# Minibinder design against urease accessory protein UreE

The target is urease accessory protein UreE from Synechococcales.

Target sequence: MLLTQGDTPMVLTQQLDGDASATLPRLPLSAAERRVCRGRRYLEDGRAVLLQLPRGQQLIPGCGLADAEGTPQVVVAAAPEPVVVVRASQPLALLQAAYHLGNRHVALEVHPQELRLLADSVLEQMLRQRGLQLDQQEAPFCPEGGAYGSADHHHHA

Starting binder sequence: QEEEEERFGNLDNLSYEQLVELVIFYIQRVHFIWSQGGGGDEDSRREREEDQRMIDRLLDRLEAYEEREERRRRRRRRRRRRRRRRQ

Predicted starting complex, target first:
């Protein structure tokens, strides 16, 4: 069959708290796609889904997305992306790089021993000129959103 | 509130590891403000600028620590070379 009869994709309206069952179909999304909670997306198996979640949410890897009845239907996964892992022999060099990249509005993962960013030839050249060690990988990318730290997430009333 | 301002003035007592963790904290905070994206709020812009100044101060202190440690390492190597030549 070259044509599918299912022109109406499954509609997902809720993100559930906690880890979803590993048996649910996986919805692989890049970091950029996880910031957008509406629109058409495709499961690993090729089926289409339609996201209609309330605006202002980020989709969290490991969480389930549910239909209007609250039934979990899929689990969000962080899709592998071309990620560059950045290391340095001294922490200062790494932190200086994180600061400069942040000032350029580069999406980063910031860790005590490494940074991660999406592959970008101009940024990679700059980092090598600073003497940093770069290793390109296909890996999930979960850049800093601020709110994913524990404490200030609920600063609160 | 004044205690928060005094907190920023007490950097002299922090260990190297504490300084590193503070730099990471403020970098993450600056990215969060920027990633909220187009808030455009002058209070948010002011807070970002204050956090950037704090990062600069912390990085300066880390530079001082690393320079001191490198001088200590060079002194140890020179002492080892002098002792080997006496034997």
């Amino acid at each position: 069959m070259l044509l599918t009869q299912g022109d109406t994709p499954m509609v997902l309206t809720q993100q559930l708290d906690g880890d979803a069952s590993a048996t649910l179909p996986r919805l692989p999304l890049s970091a950029a796609e996880r910031r957008v909670c509406r629109g058409r997306r495709y499961l690993e198996d090729g089926r289409a889904v339609l996201l209609q979640l309330p605006r202002g949410q980020q989709l969290i890897p490991g969480c389930g997305l549910a239909d209007a009845e609250g039934t979990p239907q899929v689990v969000v996964a962080a899709a592998p992306e071309p990620v560059v892992v950045v290391r340095a022999s001294q922490p200062l060099a790494l932190l200086q790089a994180a600061y400069h990249l942040g000032n350029r509005h580069v999406a980063l993962e910031v860790h005590p021993q490494e940074l991660r960013l999406l592959a970008d030839s101009v940024l990679e050249q700059m980092l090598r000129q600073r003497g940093l060690q770069l290793d390109q990988q296909e890996a999930p990318f979960c850049p800093e959103g601020g709110a994913y730290g524990s404490a200030d997430h609920h600063h609160h009333a | 509130q004044e205690e928060e301002e005094e907190r920023f003035g007490n950097l002299d007592n922090l260990s190297y590891e504490q300084l590193v963790e503070l730099v990471i904290f403020y970098i993450q905070r600056v990215h969060f403000i920027w990633s909220q994206g187009g808030g455009g709020d002058e209070d948010s812009r002011r807070e970002r600028e204050e956090d950037q100044r704090m990062i600069d101060r912390l990085l300066d202190r880390l530079e001082a620590y690393e320079e001191r440690e490198e001088r200590r390492r060079r002194r140890r190597r020179r002492r080892r070379r002098r002792r080997r030549r006496r034997q």

All structures and effects on binding are computed estimates that have not been tested experimentally.

## Round 1: positions 20 and 59

Given isoleucine in place of the binder's Val20 and valine in place of its Leu59, predicted binding drops. In the starting design, Val20 rests against target Leu95 and Leu59 against target Gln96. Both substitutions stay hydrophobic, so shape may matter here, but the variant cannot be placed reliably. The starting design remains the current lead.

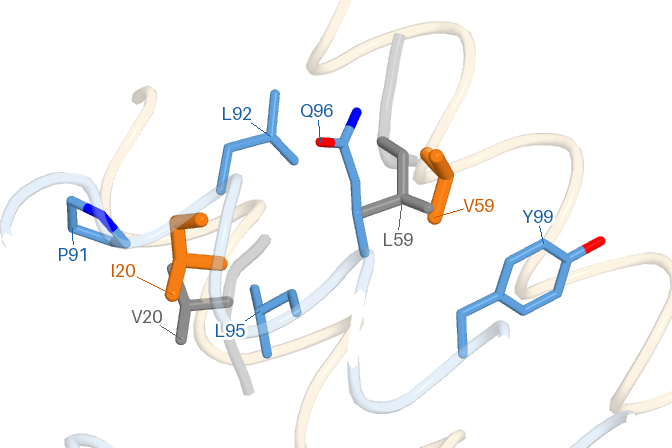
Isoleucine at 20 and valine at 59 near target Leu95 and Gln96, with old side chains gray, new ones orange and target residues blue. Throughout, dashed lines are the polar contacts of just the one model drawn; the discussion ignores those that don't recur across predictions.

## Round 2: positions 23 and 27

Isoleucine in place of Val23, with arginine in place of Ile27, compromises predicted affinity. Val23 meets target Leu95, while Ile27 lies against target Ala98 and Tyr99. The new pose is uncertain, though a charge would plausibly suit this nonpolar patch poorly. Neither substitution is kept.

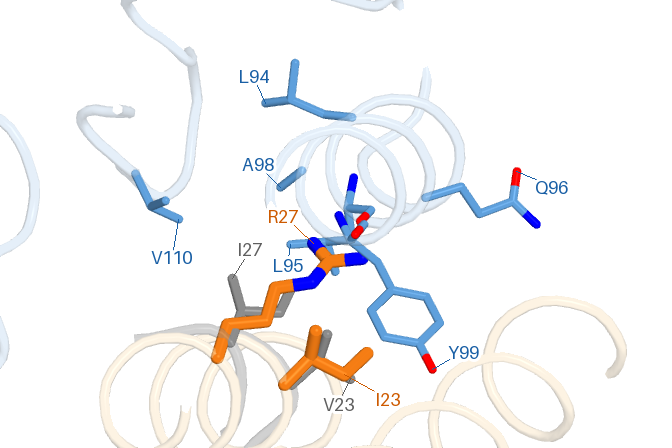
Isoleucine at 23 and arginine at 27, overlaid on the earlier pose, near target Leu95, Ala98 and Tyr99.

## Round 3: positions 55 and 66

With valine in place of Ile55 and phenylalanine in place of Glu66, modeled binding gets worse. Ile55 touches target Tyr99, and Glu66 touches target Leu92. Valine may cover less of the tyrosine ring, but no dependable pose is available to check this. The current lead stands.

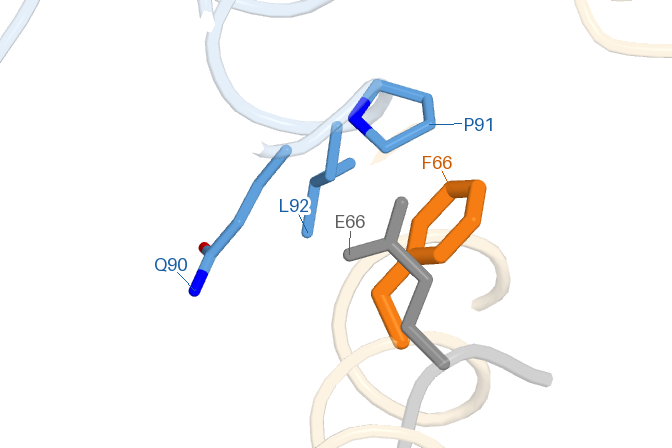
Phenylalanine at 66 near target Gln90, Pro91 and Leu92.

## Round 4: positions 16 and 34

Given valine in place of Tyr16 and threonine in place of Trp34, expected binding falls. The original rings lean on target Pro91 and His105, respectively. Short, branched side chains may not reach these partners, although the variant's placement is unresolved. Both are discarded.

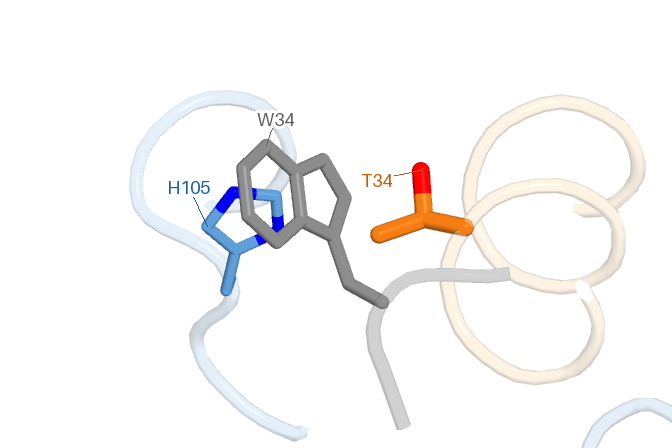
Threonine at 34 near target His105.

## Round 5: positions 31 and 32

Valine in place of His31, with asparagine in place of Phe32, weakens predicted affinity. His31 sits against target Gly102 and Leu108, and Phe32 covers target Gly145. Glycine leaves backbone exposed for a ring to lie on, a fit the substitutions may lose. The model settles on no clear pose, and the current lead is unchanged.

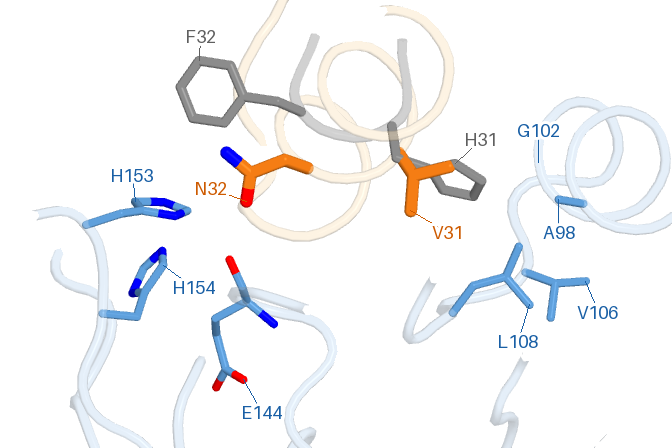
Valine at 31 and asparagine at 32 near target Gly102, Leu108 and Glu144.

## Round 6: positions 27, 32 and 55

With glycine in place of Ile27, tryptophan in place of Phe32 and threonine in place of Ile55, computed binding gets worse. Both isoleucines touch target Tyr99, so this probably strips away nonpolar cover, while tryptophan adds bulk where Phe32 meets target Gly145. The pose is unreliable and the effects cannot be separated. None is retained.

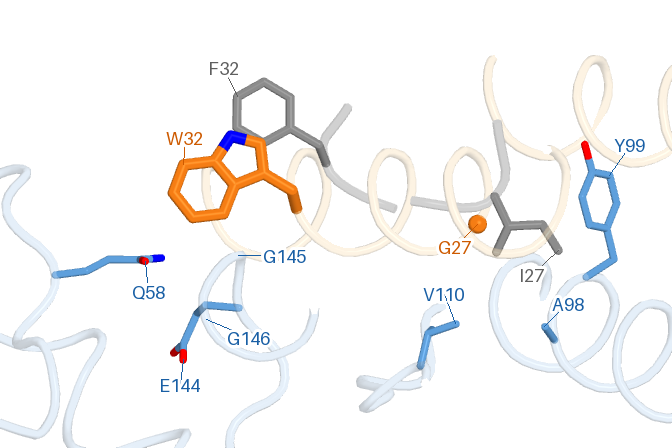
Glycine at 27 and tryptophan at 32 near target Ala98, Tyr99 and Gly145.

## Round 7: positions 59 and 63

Given tyrosine in place of Leu59 and histidine in place of Glu63, predicted binding declines. Leu59 contacts target Gln96, while Glu63 hydrogen-bonds to that residue and touches target Leu92. Two rigid rings may fit less well than flexible chains, though the new arrangement is uncertain. The current lead stays.

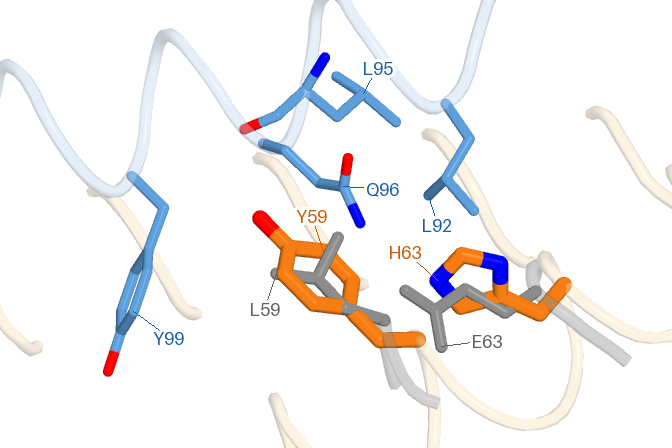
Tyrosine at 59 and histidine at 63 near target Leu92 and Gln96.

## Round 8: positions 63 and 66

Asparagine in place of Glu63, with lysine in place of Glu66, lowers expected affinity. Both glutamates lie against target Leu92, and the shorter asparagine may struggle to reach it. Without a trustworthy pose, the cause stays open. The pair is dropped.

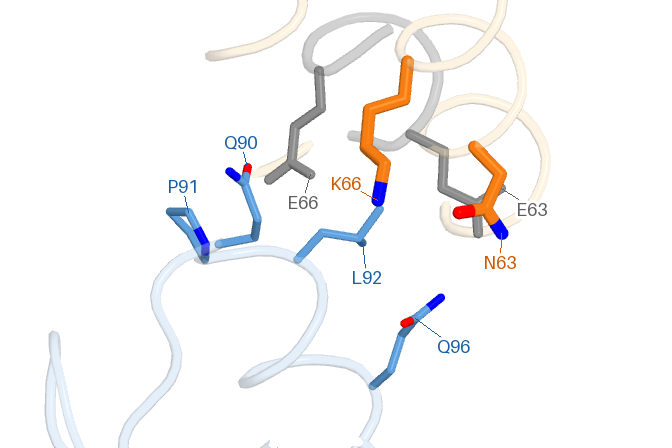
Asparagine at 63 and lysine at 66 near target Leu92 and Gln96.

## Round 9: positions 24 and 28

With methionine in place of Ile24 and lysine in place of Gln28, predicted binding gets better. Met24 keeps isoleucine's contacts with target Leu95 and Pro112 and adds target Val110 and His111. Gln28 only grazes target Val110 and Glu144, whereas Lys28 settles against both. Binder Val20, His31 and Ser35 also gain contacts.

Longer, flexible side chains seem to fill the space beside this target strand, though neither substitution is tested alone. The variant becomes the current lead.

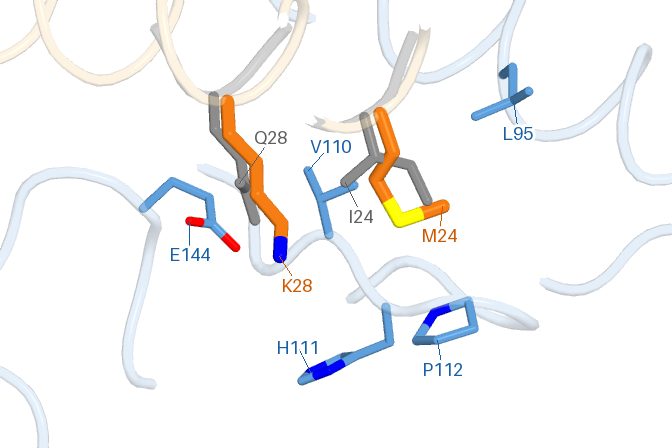
Methionine at 24 and lysine at 28 near target Leu95, Val110, His111, Pro112 and Glu144.

## Round 10: positions 28, 34 and 52

Given tyrosine in place of Lys28, histidine in place of Trp34 and tyrosine in place of Gln52, modeled binding drops sharply. In the current lead, Lys28 touches target Val110 and Glu144, Trp34 hydrogen-bonds to target His105, and Gln52 hydrogen-bonds to target Tyr99 and Asn103. The new rings may disrupt these interactions, but the pose is too uncertain to tell. All are set aside.

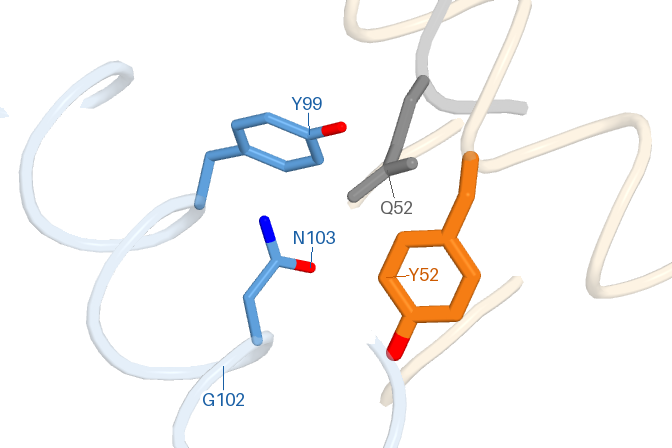
Tyrosine at 52 near target Tyr99, Gly102 and Asn103.

## Round 11: positions 35 and 55

Threonine in place of Ser35, with glutamine in place of Ile55, severely compromises predicted affinity. Ser35 hydrogen-bonds to the backbone of target Gly145, where an extra methyl could crowd the loop. Glutamine puts a polar group where Ile55 meets target Tyr99. No reliable pose confirms either explanation, and the current lead holds.

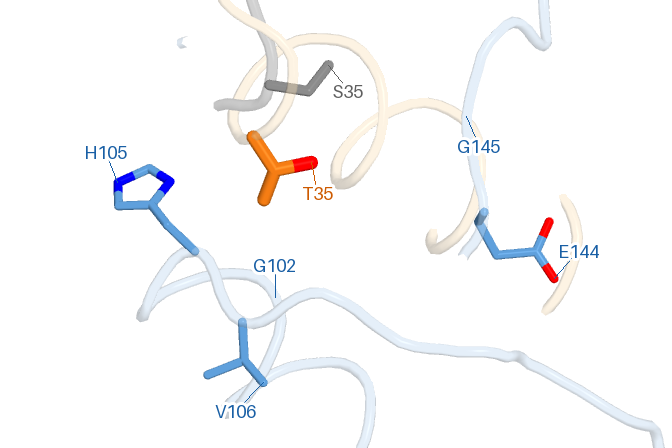
Threonine at 35 near target His105, Glu144 and Gly145.

## Round 12: positions 16 and 66

With threonine in place of Tyr16 and leucine in place of Glu66, expected binding gets much worse. Tyr16 rests on target Pro91, but Thr16 makes no lasting contact. Leu66 still touches target Leu92, while binder Ile27 loses target Tyr99. As in round 4, a short residue at 16 may lack reach. Neither substitution is carried forward.

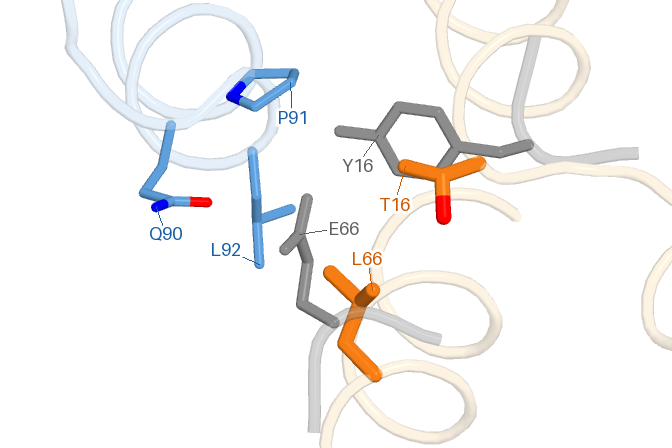
Threonine at 16 and leucine at 66 near target Gln90, Pro91 and Leu92.

## Round 13: positions 56 and 83

Given glutamate in place of Asp56 and histidine in place of Arg83, predicted binding rises. Glu56 preserves aspartate's hydrogen bond and contact with target Tyr99, and neither residue at 83 steadily touches the target. Binder Leu59 gains target Leu95, while binder Val20 loses target Pro91. These small shifts do not clearly explain the improvement. Both substitutions enter the current lead.

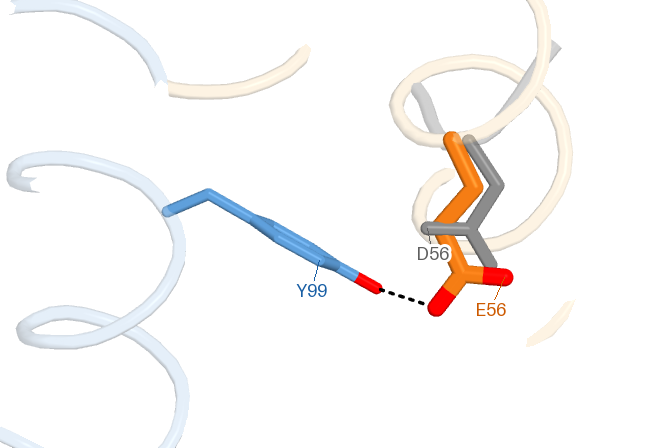
Glutamate at 56 near target Tyr99.

## Round 14: positions 34, 35 and 63

Glutamine in place of Trp34, glycine in place of Ser35 and lysine in place of Glu63 together boost predicted affinity. Gln34 keeps the contact with target His105 and adds a hydrogen bond to the backbone of target Gly102. Gly35 trades serine's bond to target Gly145 for a backbone hydrogen bond to target Arg35. Lys63, like glutamate, lies against target Leu92.

Elsewhere in the binder, His31 gains a hydrogen bond to the backbone of target Ala98, Val20 regains target Pro91, Ile27 reaches target Val110, and Lys28 loses target Glu144. The new backbone bonds may seat the helix better, though the credit cannot be divided. This variant is now the current lead.

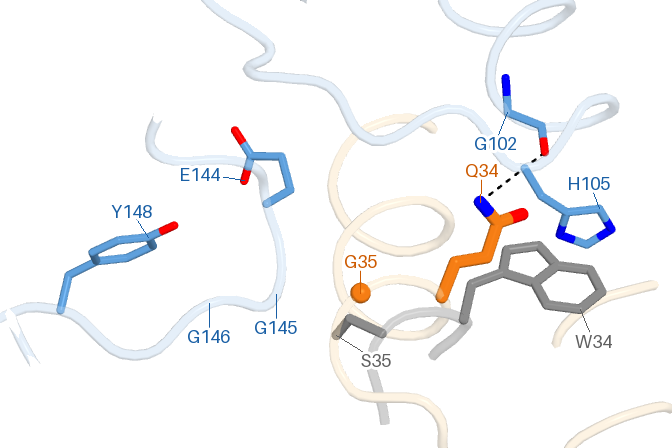
Glutamine at 34 and glycine at 35 near target Gly102, His105 and Gly145.

## Round 15: positions 32, 56 and 66

With glycine in place of Phe32, alanine in place of Glu56 and arginine in place of Glu66, computed binding gets worse. Gly32 only brushes target Gly145, which the ring had covered. Ala56 still touches target Tyr99 but cannot hydrogen-bond to it. Arg66 keeps target Leu92 and adds target Gln90.

Binder Tyr16 and Val20 both lose target Pro91, and His31 loses its bond to target Ala98. New bonds from binder residues 31, 34 and 35 to other target sites apparently fail to compensate. The current lead is retained.

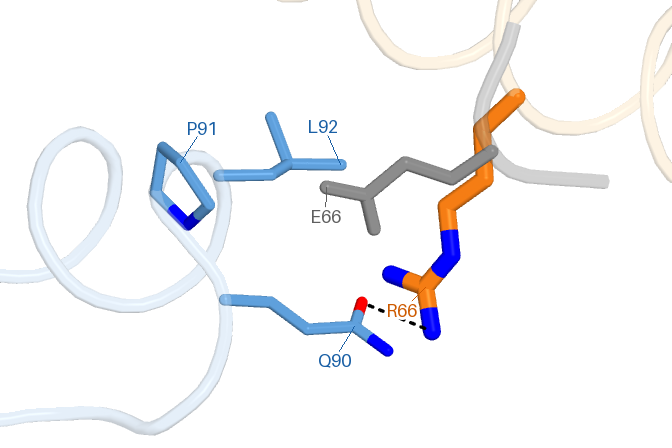
Arginine at 66 near target Gln90, Pro91 and Leu92.

## The resulting design

The best design comes from round 14 and carries Met24, Lys28, Gln34, Gly35, Glu56, Lys63 and His83. It is predicted to bind far better than the starting design, with a confidently modeled interface.

Final binder sequence: QEEEEERFGNLDNLSYEQLVELVMFYIKRVHFIQGQGGGGDEDSRREREEDQRMIERLLDRLKAYEEREERRRRRRRRRRRRHRRRQ

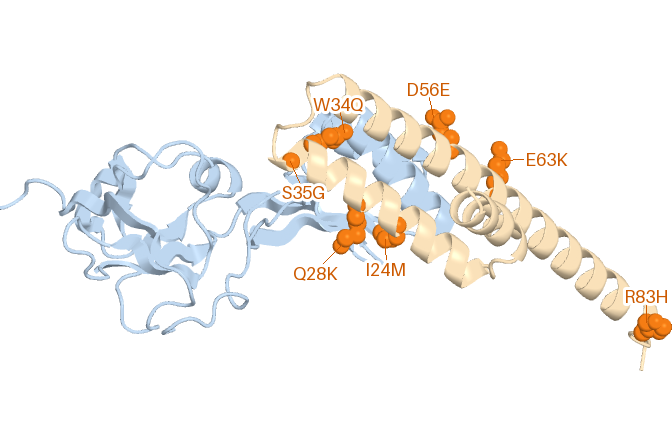
The final complex, with the target pale blue, the binder pale orange and side chains that differ from the start as orange spheres.

## What the target wants from a binder

The predictions favor nonpolar cover along the target helix from Pro91 to Tyr99, supplied by binder Tyr16, Val20, Val23, Ile27, Ile55, Leu59 and Leu62. They favor long, flexible side chains at binder positions 24 and 28 to reach target Val110, and at 63 and 66 beside target Leu92.

Polar groups are favored where they find a partner: binder His31 and Gln34 at the backbone of target Ala98 and Gly102, and Glu56 at target Tyr99. Near target Gly145, the preferred combination is phenylalanine at binder position 32 and glycine at 35.

The predictions argue against short residues at 16, charge or glycine at 27, smaller or polar residues at 55, and replacing the rings at 31 and 32. Every round changes several positions, so these preferences are inferred from combinations.